The target is DNA-directed RNA polymerase subunit epsilon from Lactococcus: MLFKVFYQESKKRSPKRETTHSLYLELDTTDVRQGVIQAREIMRDNTDYHVEFVDAISDEQAAYERESDGFNITTF

The starting binder is a nanobody: QVQLVESGGGMVQPGGSLRLSCAASGFTLDENYMSWVRRAPGKGPEWVSTIASYGVETSYAESVEGRFTISRDNAKNTLYLQMNSLKPEDTALYYCAKGVFGPYYDPMDYWGQGTQVTVSS

Backbone model:
Amino acid sequence: MLFKVFYQESKKRSPKRETTHSLYLELDTTDVRQGVIQAREIMRDNTDYHVEFVDAISDEQAAYERESDGFNITTF
Amino acid sequence: QVQLVESGGGMVQPGGSLRLSCAASGFTLDENYMSWVRRAPGKGPEWVSTIASYGVETSYAESVEGRFTISRDNAKNTLYLQMNSLKPEDTALYYCAKGVFGPYYDPMDYWGQGTQVTVSS
């Protein structure tokens, strides 16, 4: 299942919305709530980023996103 | 065709409440993150709130956190914004938008025509 993670690079930036970045994680789960928890744990364990928001991407939207120029799945 | 139609705006006194609705057609809300954005008189657009697919996570601008609640009803394909403890500075034209998060605005995003909220004593 594909997850889109919105994050800030530093807690010190204000306002946070102007500095929001995103990345994609692919997780071996079919449960959205469990996937959100896993995504936040992966980000916490591998980055100093401040996670704002995690969104599950449907299978149909994921197929579309994978064909986008510059699409990349992040691995740690 | 993707369409977004906002309703539920009006005049209310400070401290009052309103619930905004956004009826969506041409797509399903539960496959998209959805947002509320507002435009106050003489100001540019201000992001208010976003809800994730399935409504698992929500996010709010600091100026409205604790007072506003975003939600949706997938059976009605309708997005909501419950606004409580309204202040004069909440006076704005409120839009729902498909695919907007934070202050980012894409000209290709889908927006409704907006519903006016006026908070005055």

The site combines a sheet, bearing target K4, F6, E52, F53 and D55, with neighboring helices and loops. The nanobody's CDR2 loop gathers around target F53, and binder E57 forms a salt bridge with target R40. Numbering is sequential along each chain, with no antibody scheme.

Every structure and outcome here is computed, with nothing measured at the bench. Each mutant is compared with the working design, the best so far, and its mutations are dropped unless it ranks higher.

## Mutant 1: Arginine in CDR1

What do Y33R and T58A do? Binder Y33 rests on target F6 and D55, while T58 grazes target F53.

Prediction: The mutant ranks higher, and both mutations carry forward. Binder R33 keeps the tyrosine's contacts, reaches target F53 and forms a salt bridge with D55. That pairing probably outweighs repulsion from nearby target K4, though T58A may contribute.

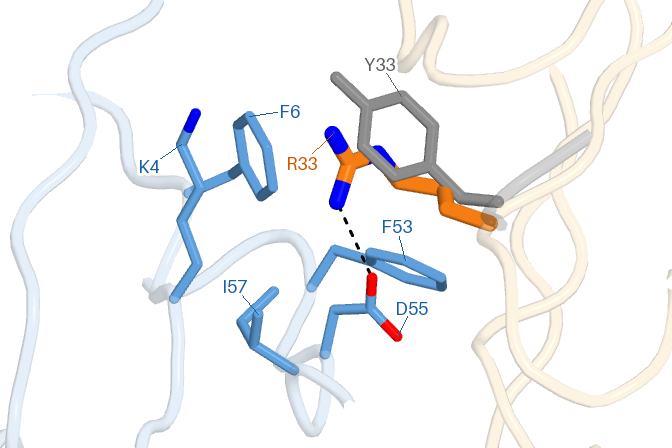
Y33R beside target K4, F6, F53 and D55, with the old side chain gray, the new one orange and target residues blue. Each close-up shows one of several predicted models, with close polar atoms joined by dashes; the description keeps to bonds found in a majority of the models.

## Mutant 2: Leucine and glycine

How do R33L and F101G fare? Binder R33 pairs with target D55, and F101 lies against target F6, E52 and F53.

Prediction: The modelled interaction gets weaker. Leucine preserves the packing but not the salt bridge, and glycine gives up the ring's contacts. Either loss could be responsible.

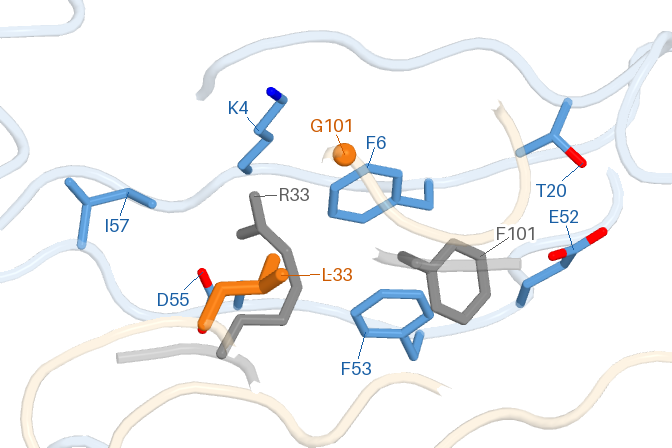
R33L and F101G with target F6, E52, F53 and D55.

## Mutant 3: Rings by the sheet

What about R33H and S59Y? Both original residues touch target F53, and the arginine also pairs with target D55.

Prediction: This mutant scores far below the working design, with no reliable placement on the target. Shorter, mostly neutral histidine may lose the salt bridge, and tyrosine may crowd the sheet.

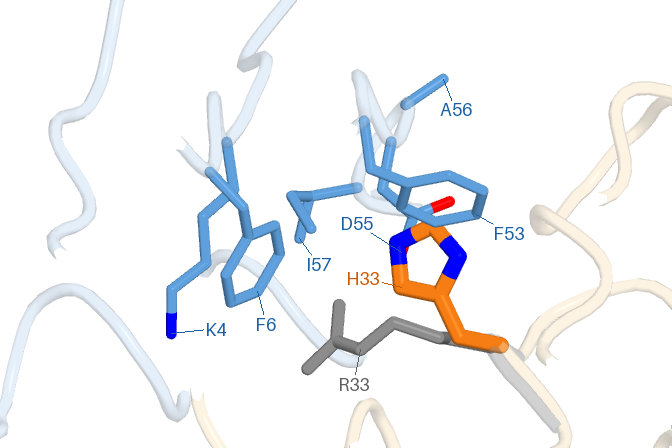
R33H laid onto the earlier pose, near target F6, F53 and D55.

## Mutant 4: Charge reversal

What follows from R33E and A52V? Binder R33 offsets the charge of target D55, while A52 sits against target F53.

Prediction: Predicted affinity decreases sharply, and the binding geometry is uncertain. Glutamate would plausibly repel target D55, and valine may not fit where alanine does.

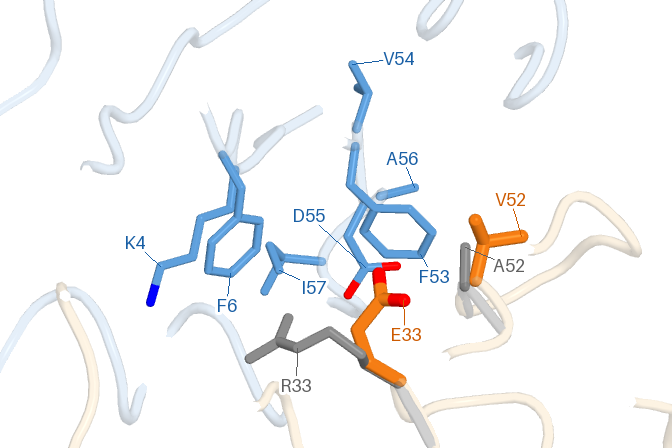
R33E and A52V on the earlier pose, beside target F53 and D55.

## Mutant 5: Redistributing bulk

How do A52R, Y104W and M108S compare? Binder A52 contacts target F53, Y104 meets target F6 and T20, and M108 brushes target Y64.

Prediction: The combination ranks far lower. Without a dependable complex, contacts cannot explain why, though arginine may be too large for position 52.

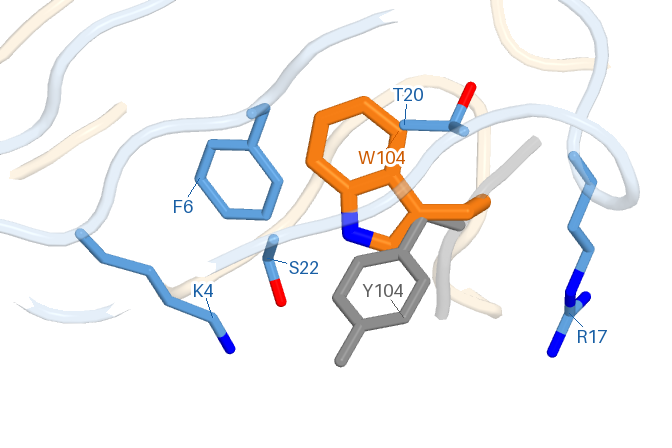
Y104W near target K4, F6, R17 and T20.

## Mutant 6: Acids in CDR3

What happens with Y54I, P103D and Y105E? Binder Y54 touches target V32 and A56, P103 touches target P15 and K16, and Y105 makes a backbone hydrogen bond to target R17.

Prediction: The set is expected to hurt. The binder shifts, with I54 against target A56, I57 and S58 and E105 forming a salt bridge with target K4. Binder S53 loses its hydrogen bond to target A56, so the new contacts may come at the expense of better ones.

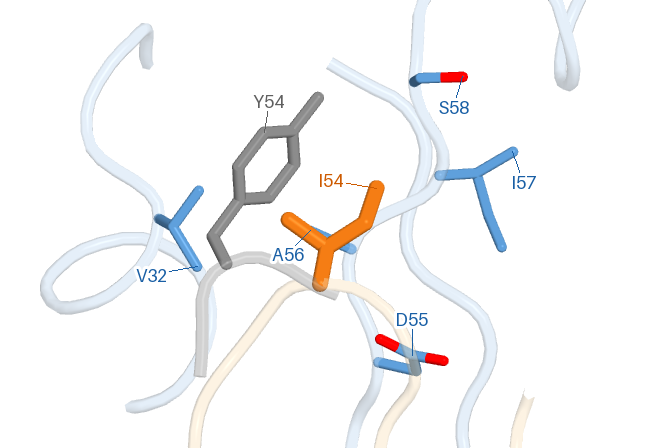
Y54I among target V32, D55, A56, I57 and S58.

## Mutant 7: Branched side chains

Where do N32L, R33V and F101I lead? Binder N32 has no consistent partner, while R33 and F101 share target F6 and F53.

Prediction: The modelled interaction weakens. Binder L32 stays unengaged, V33 touches only target D55, without a salt bridge, and I101 misses target E52. These shorter side chains probably cover the sheet less well.

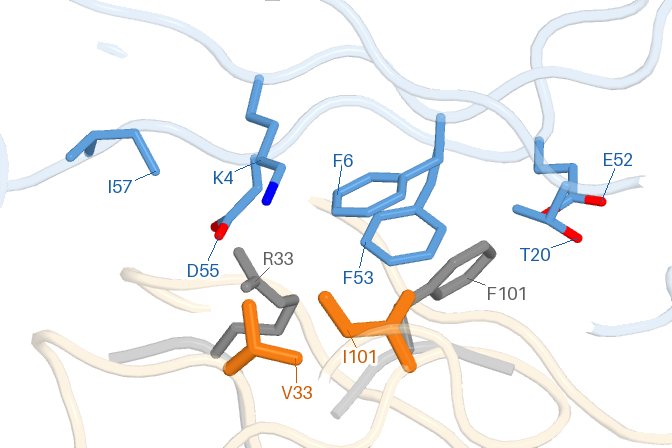
R33V and F101I facing target F6, E52, F53 and D55.

## Mutant 8: Moving the aromatics

What is the effect of E31Y, V56Y and F101L? Binder E31 lies near like-charged target E60, V56 meets target V32 and V36, and F101 covers target F6, E52 and F53.

Prediction: The mutant ranks lower. Binder Y31 finds no lasting contact, Y56 trades target V36 for target R33, and L101 retains only target F53. Lost packing seems to outweigh any relief of repulsion.

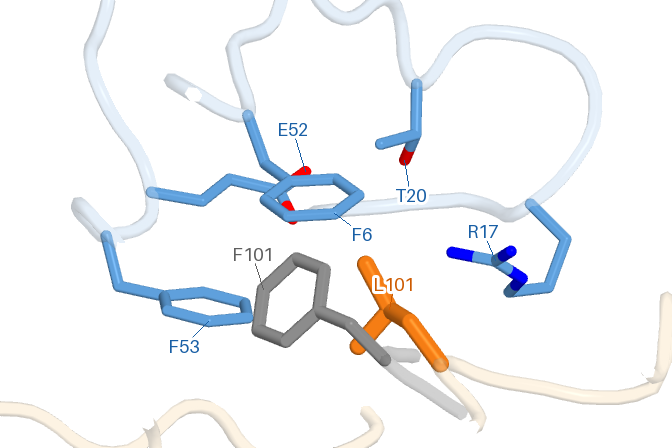
F101L beside target F6, E52 and F53.

## Mutant 9: Charges by the helices

How does the site take V56K, F101I and M108E? Binder V56 leans on target V32 and V36, F101 lies on the sheet, and M108 skims target Y64.

Prediction: Expected affinity decreases steeply, and no trustworthy pose emerges. Placing lysine's charge against the target valines is one possible cause.

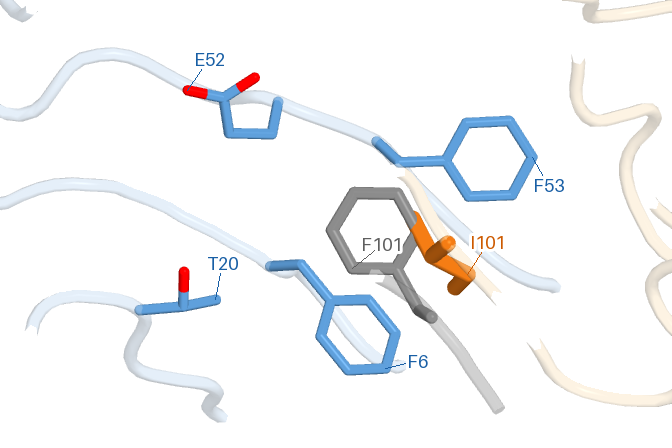
F101I with target F6, T20, E52 and F53.

## Mutant 10: An amide and a hydroxyl

What do G55N and F101Y change? Binder G55 has no regular contact, and F101 spans target F6, E52 and F53.

Prediction: The modelled interaction gets stronger, and both mutations join the working design. Binder Y101 keeps the ring's packing and adds a hydrogen bond to target E52, while N55 only grazes target R33. The hydroxyl is the likelier contributor, though it is not tested alone.

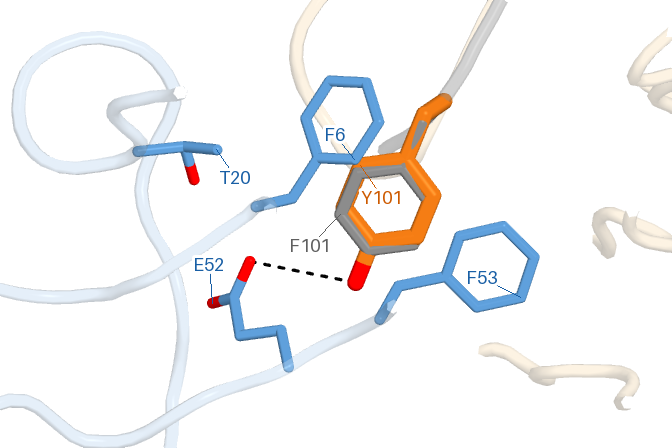
F101Y next to target F6, E52 and F53.

## Mutant 11: Polar swaps in CDR2

What comes of T50N and S53E? Binder T50 touches target F53, and S53 hydrogen-bonds to target D55 and the backbone of A56.

Prediction: The pair is expected to hurt badly, leaving the binding mode unresolved. Glutamate probably disrupts serine's close hydrogen bonds and repels target D55.

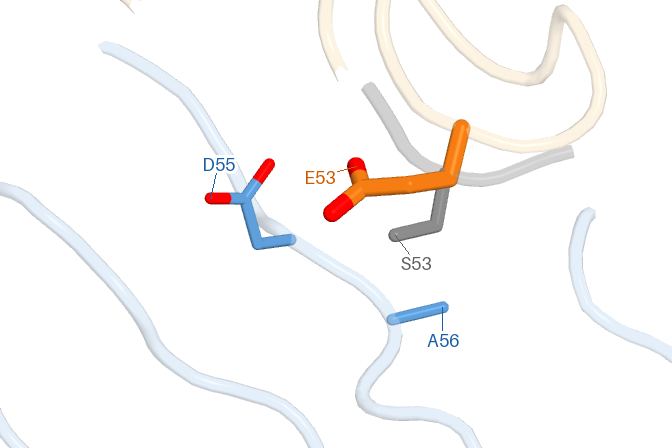
S53E beside target D55 and A56.

## Mutant 12: Trimming side chains

How do V56A, Y101F and Y105L perform? Binder V56 contacts target R33 and V36, Y101 hydrogen-bonds to target E52, and Y105 brushes target R17.

Prediction: They score below the working design. Alanine hardly reaches the helix, phenylalanine loses the hydrogen bond, and leucine has no stable partner. This fits a useful hydroxyl at 101 without proving it.

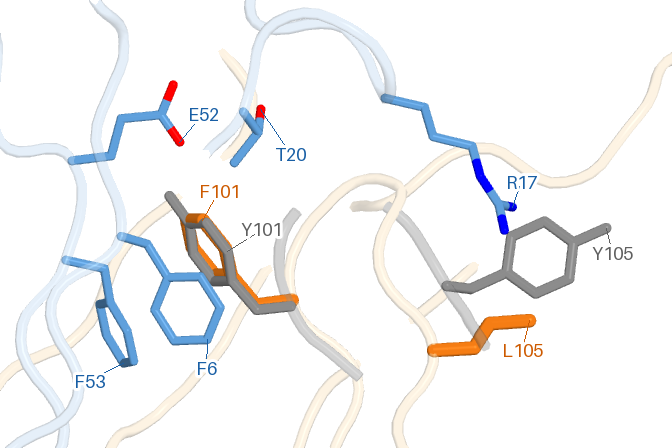
Y101F and Y105L with target F6, R17, E52 and F53.

## Mutant 13: Rearranging charges

What about E31R, S53D and Y105H? Binder E31 touches target S58 near E60, S53 bonds to target D55 and A56, and Y105 lightly meets target R17.

Prediction: The mutant ranks much lower and cannot be placed with confidence. As with S53E, an acid facing target D55 is a suspect, but neither mutation is isolated.

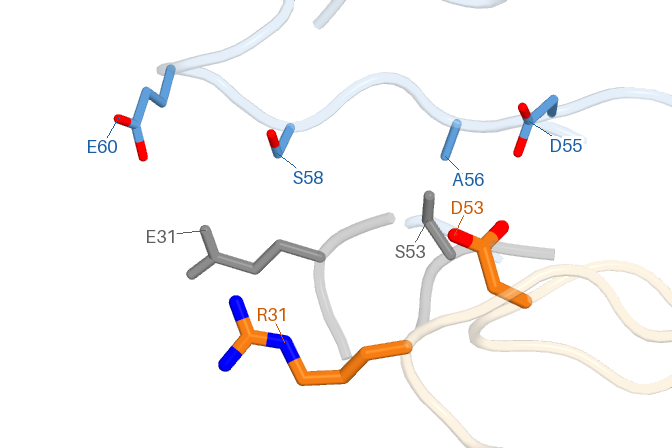
S53D and E31R near target D55, A56, S58 and E60.

## Mutant 14: A reversion and loop changes

What results from A58T, P103G and D109A? Binder A58 skims target F53, P103 rests on target P15, K16 and R17, and D109 makes no persistent contact.

Prediction: Predicted affinity increases, so all three are kept. Binder G103 loses proline's contacts, and those at 58 and 109 are unchanged. Elsewhere, binder P107 reaches target S68 and D106 nears like-charged target E65. The contacts do not clearly explain the gain, though CDR3 may settle more comfortably.

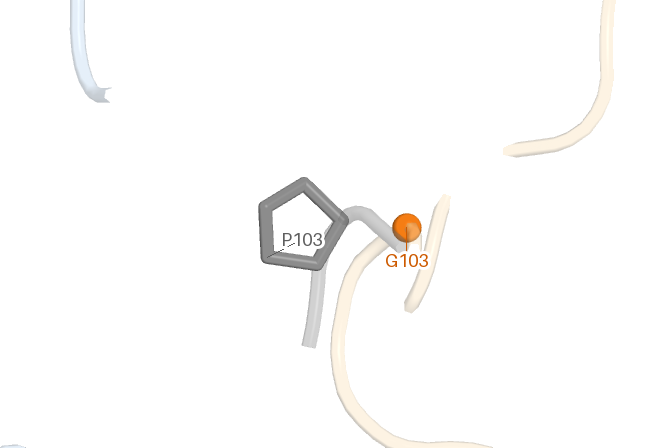
P103G, with the old binder laid onto the new pose and no target residue close enough to draw.

## Mutant 15: Histidine and glycines

How do Y104H, D106G and M108G fare? Binder Y104 touches target F6, T20 and H21, D106 pairs with target K4 but sits near E65, and M108 lies on target Y64.

Prediction: This mutant scores above the working design and replaces it. Histidine preserves tyrosine's packing and its hydrogen bond to the target T20 backbone. The glycines make little contact, but binder P107 gains a backbone hydrogen bond to target Q61. Added flexibility and less repulsion from target E65 may repay the lost contacts.

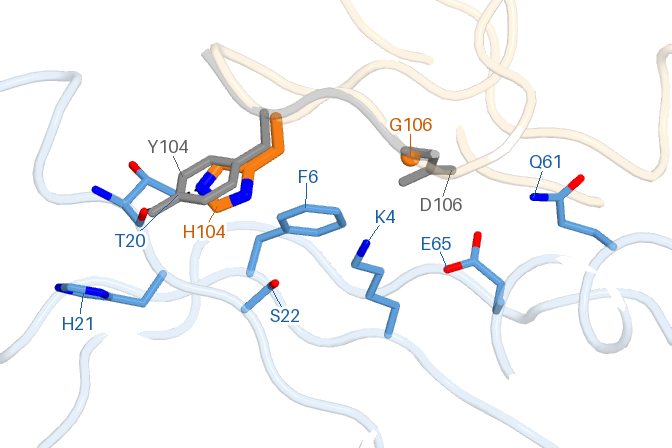
Y104H and D106G among target K4, F6, T20, H21 and E65.

## Mutant 16: Less bulk in CDR2

What do Y54G, V56A and Y105P do? Binder Y54 covers target V32 and A56, V56 meets target R33 and V36, and Y105 now lacks a steady partner.

Prediction: The modelled interaction gets far weaker, with no credible pose. Stripping hydrophobic contact from the helix is a likely cause, although proline could also distort CDR3.

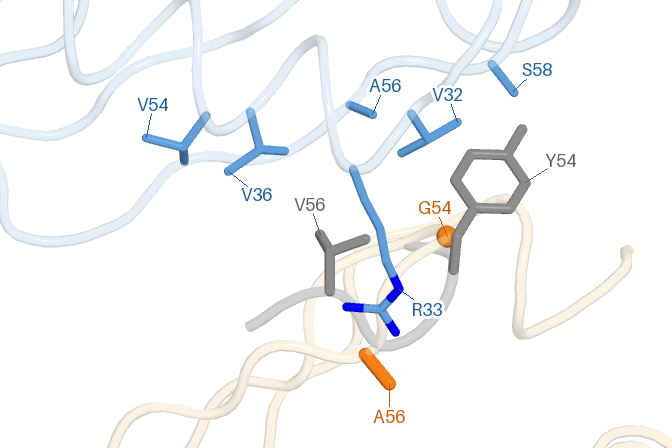
V56A and Y54G on the earlier pose, near target V32, R33, V36 and A56.

## Mutant 17: Amides and a ring

What happens with K98Q, Y101N and H104F? Binder K98 grazes target Q61, while Y101 and H104 share target F6 and hydrogen-bond to target E52 and T20, respectively.

Prediction: Computed affinity decreases greatly. The binder shifts: Q98 is unengaged, N101 moves to target Y64, F104 lies on target F6 and F53, and P107 loses its helix contacts. Losing both hydrogen-bonding rings probably unseats CDR3.

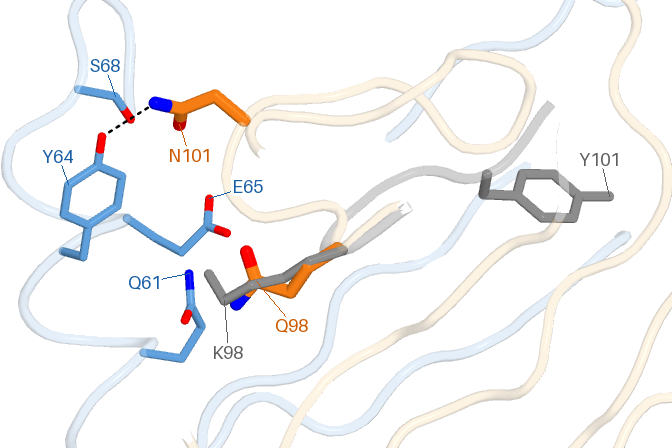
Y101N and K98Q near target Q61, Y64, E65 and S68, with the old binder laid onto the new pose.

## The resulting design

Mutant 15 is the overall best and ranks far above the start. It carries Y33R, G55N, F101Y, P103G, Y104H, D106G, M108G and D109A.

Its sequence is: QVQLVESGGGMVQPGGSLRLSCAASGFTLDENRMSWVRRAPGKGPEWVSTIASYNVETSYAESVEGRFTISRDNAKNTLYLQMNSLKPEDTALYYCAKGVYGGHYGPGAYWGQGTQVTVSS

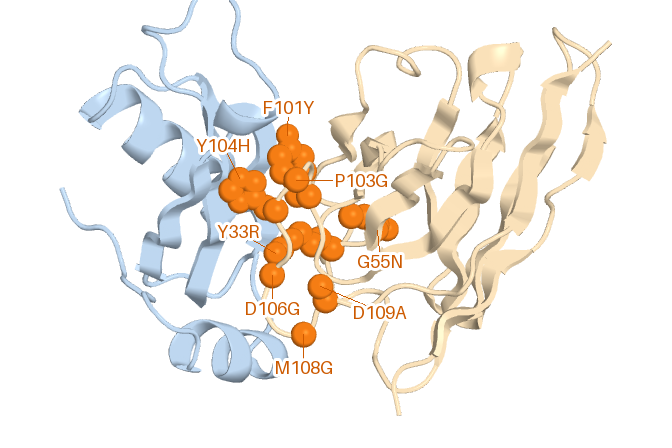
The final complex, with the target pale blue, the binder pale orange and side chains that differ from the start as orange spheres.

## What this target wants

Because mutations come in groups, single-position preferences are inferences. The predictions favor side chains that cover the sheet around target F6 and F53 while satisfying a polar neighbor: arginine at binder position 33 for target D55, tyrosine at 101 for target E52, and a hydrogen-bonding ring at 104 for the target T20 backbone.

In CDR2, the favored designs keep small residues at 50, 52 and 59, serine at 53, and hydrophobic contact at 54 and 56. Binder E57 pairs with target R40 but is never varied. CDR3 accepts glycine at 103, 106 and 108, with P107 against target Y64 and E65.

The predictions disfavor acids facing target D55, extra CDR2 bulk around target F53, charged or trimmed side chains against target V32 and V36, and removal of the ring at binder position 101.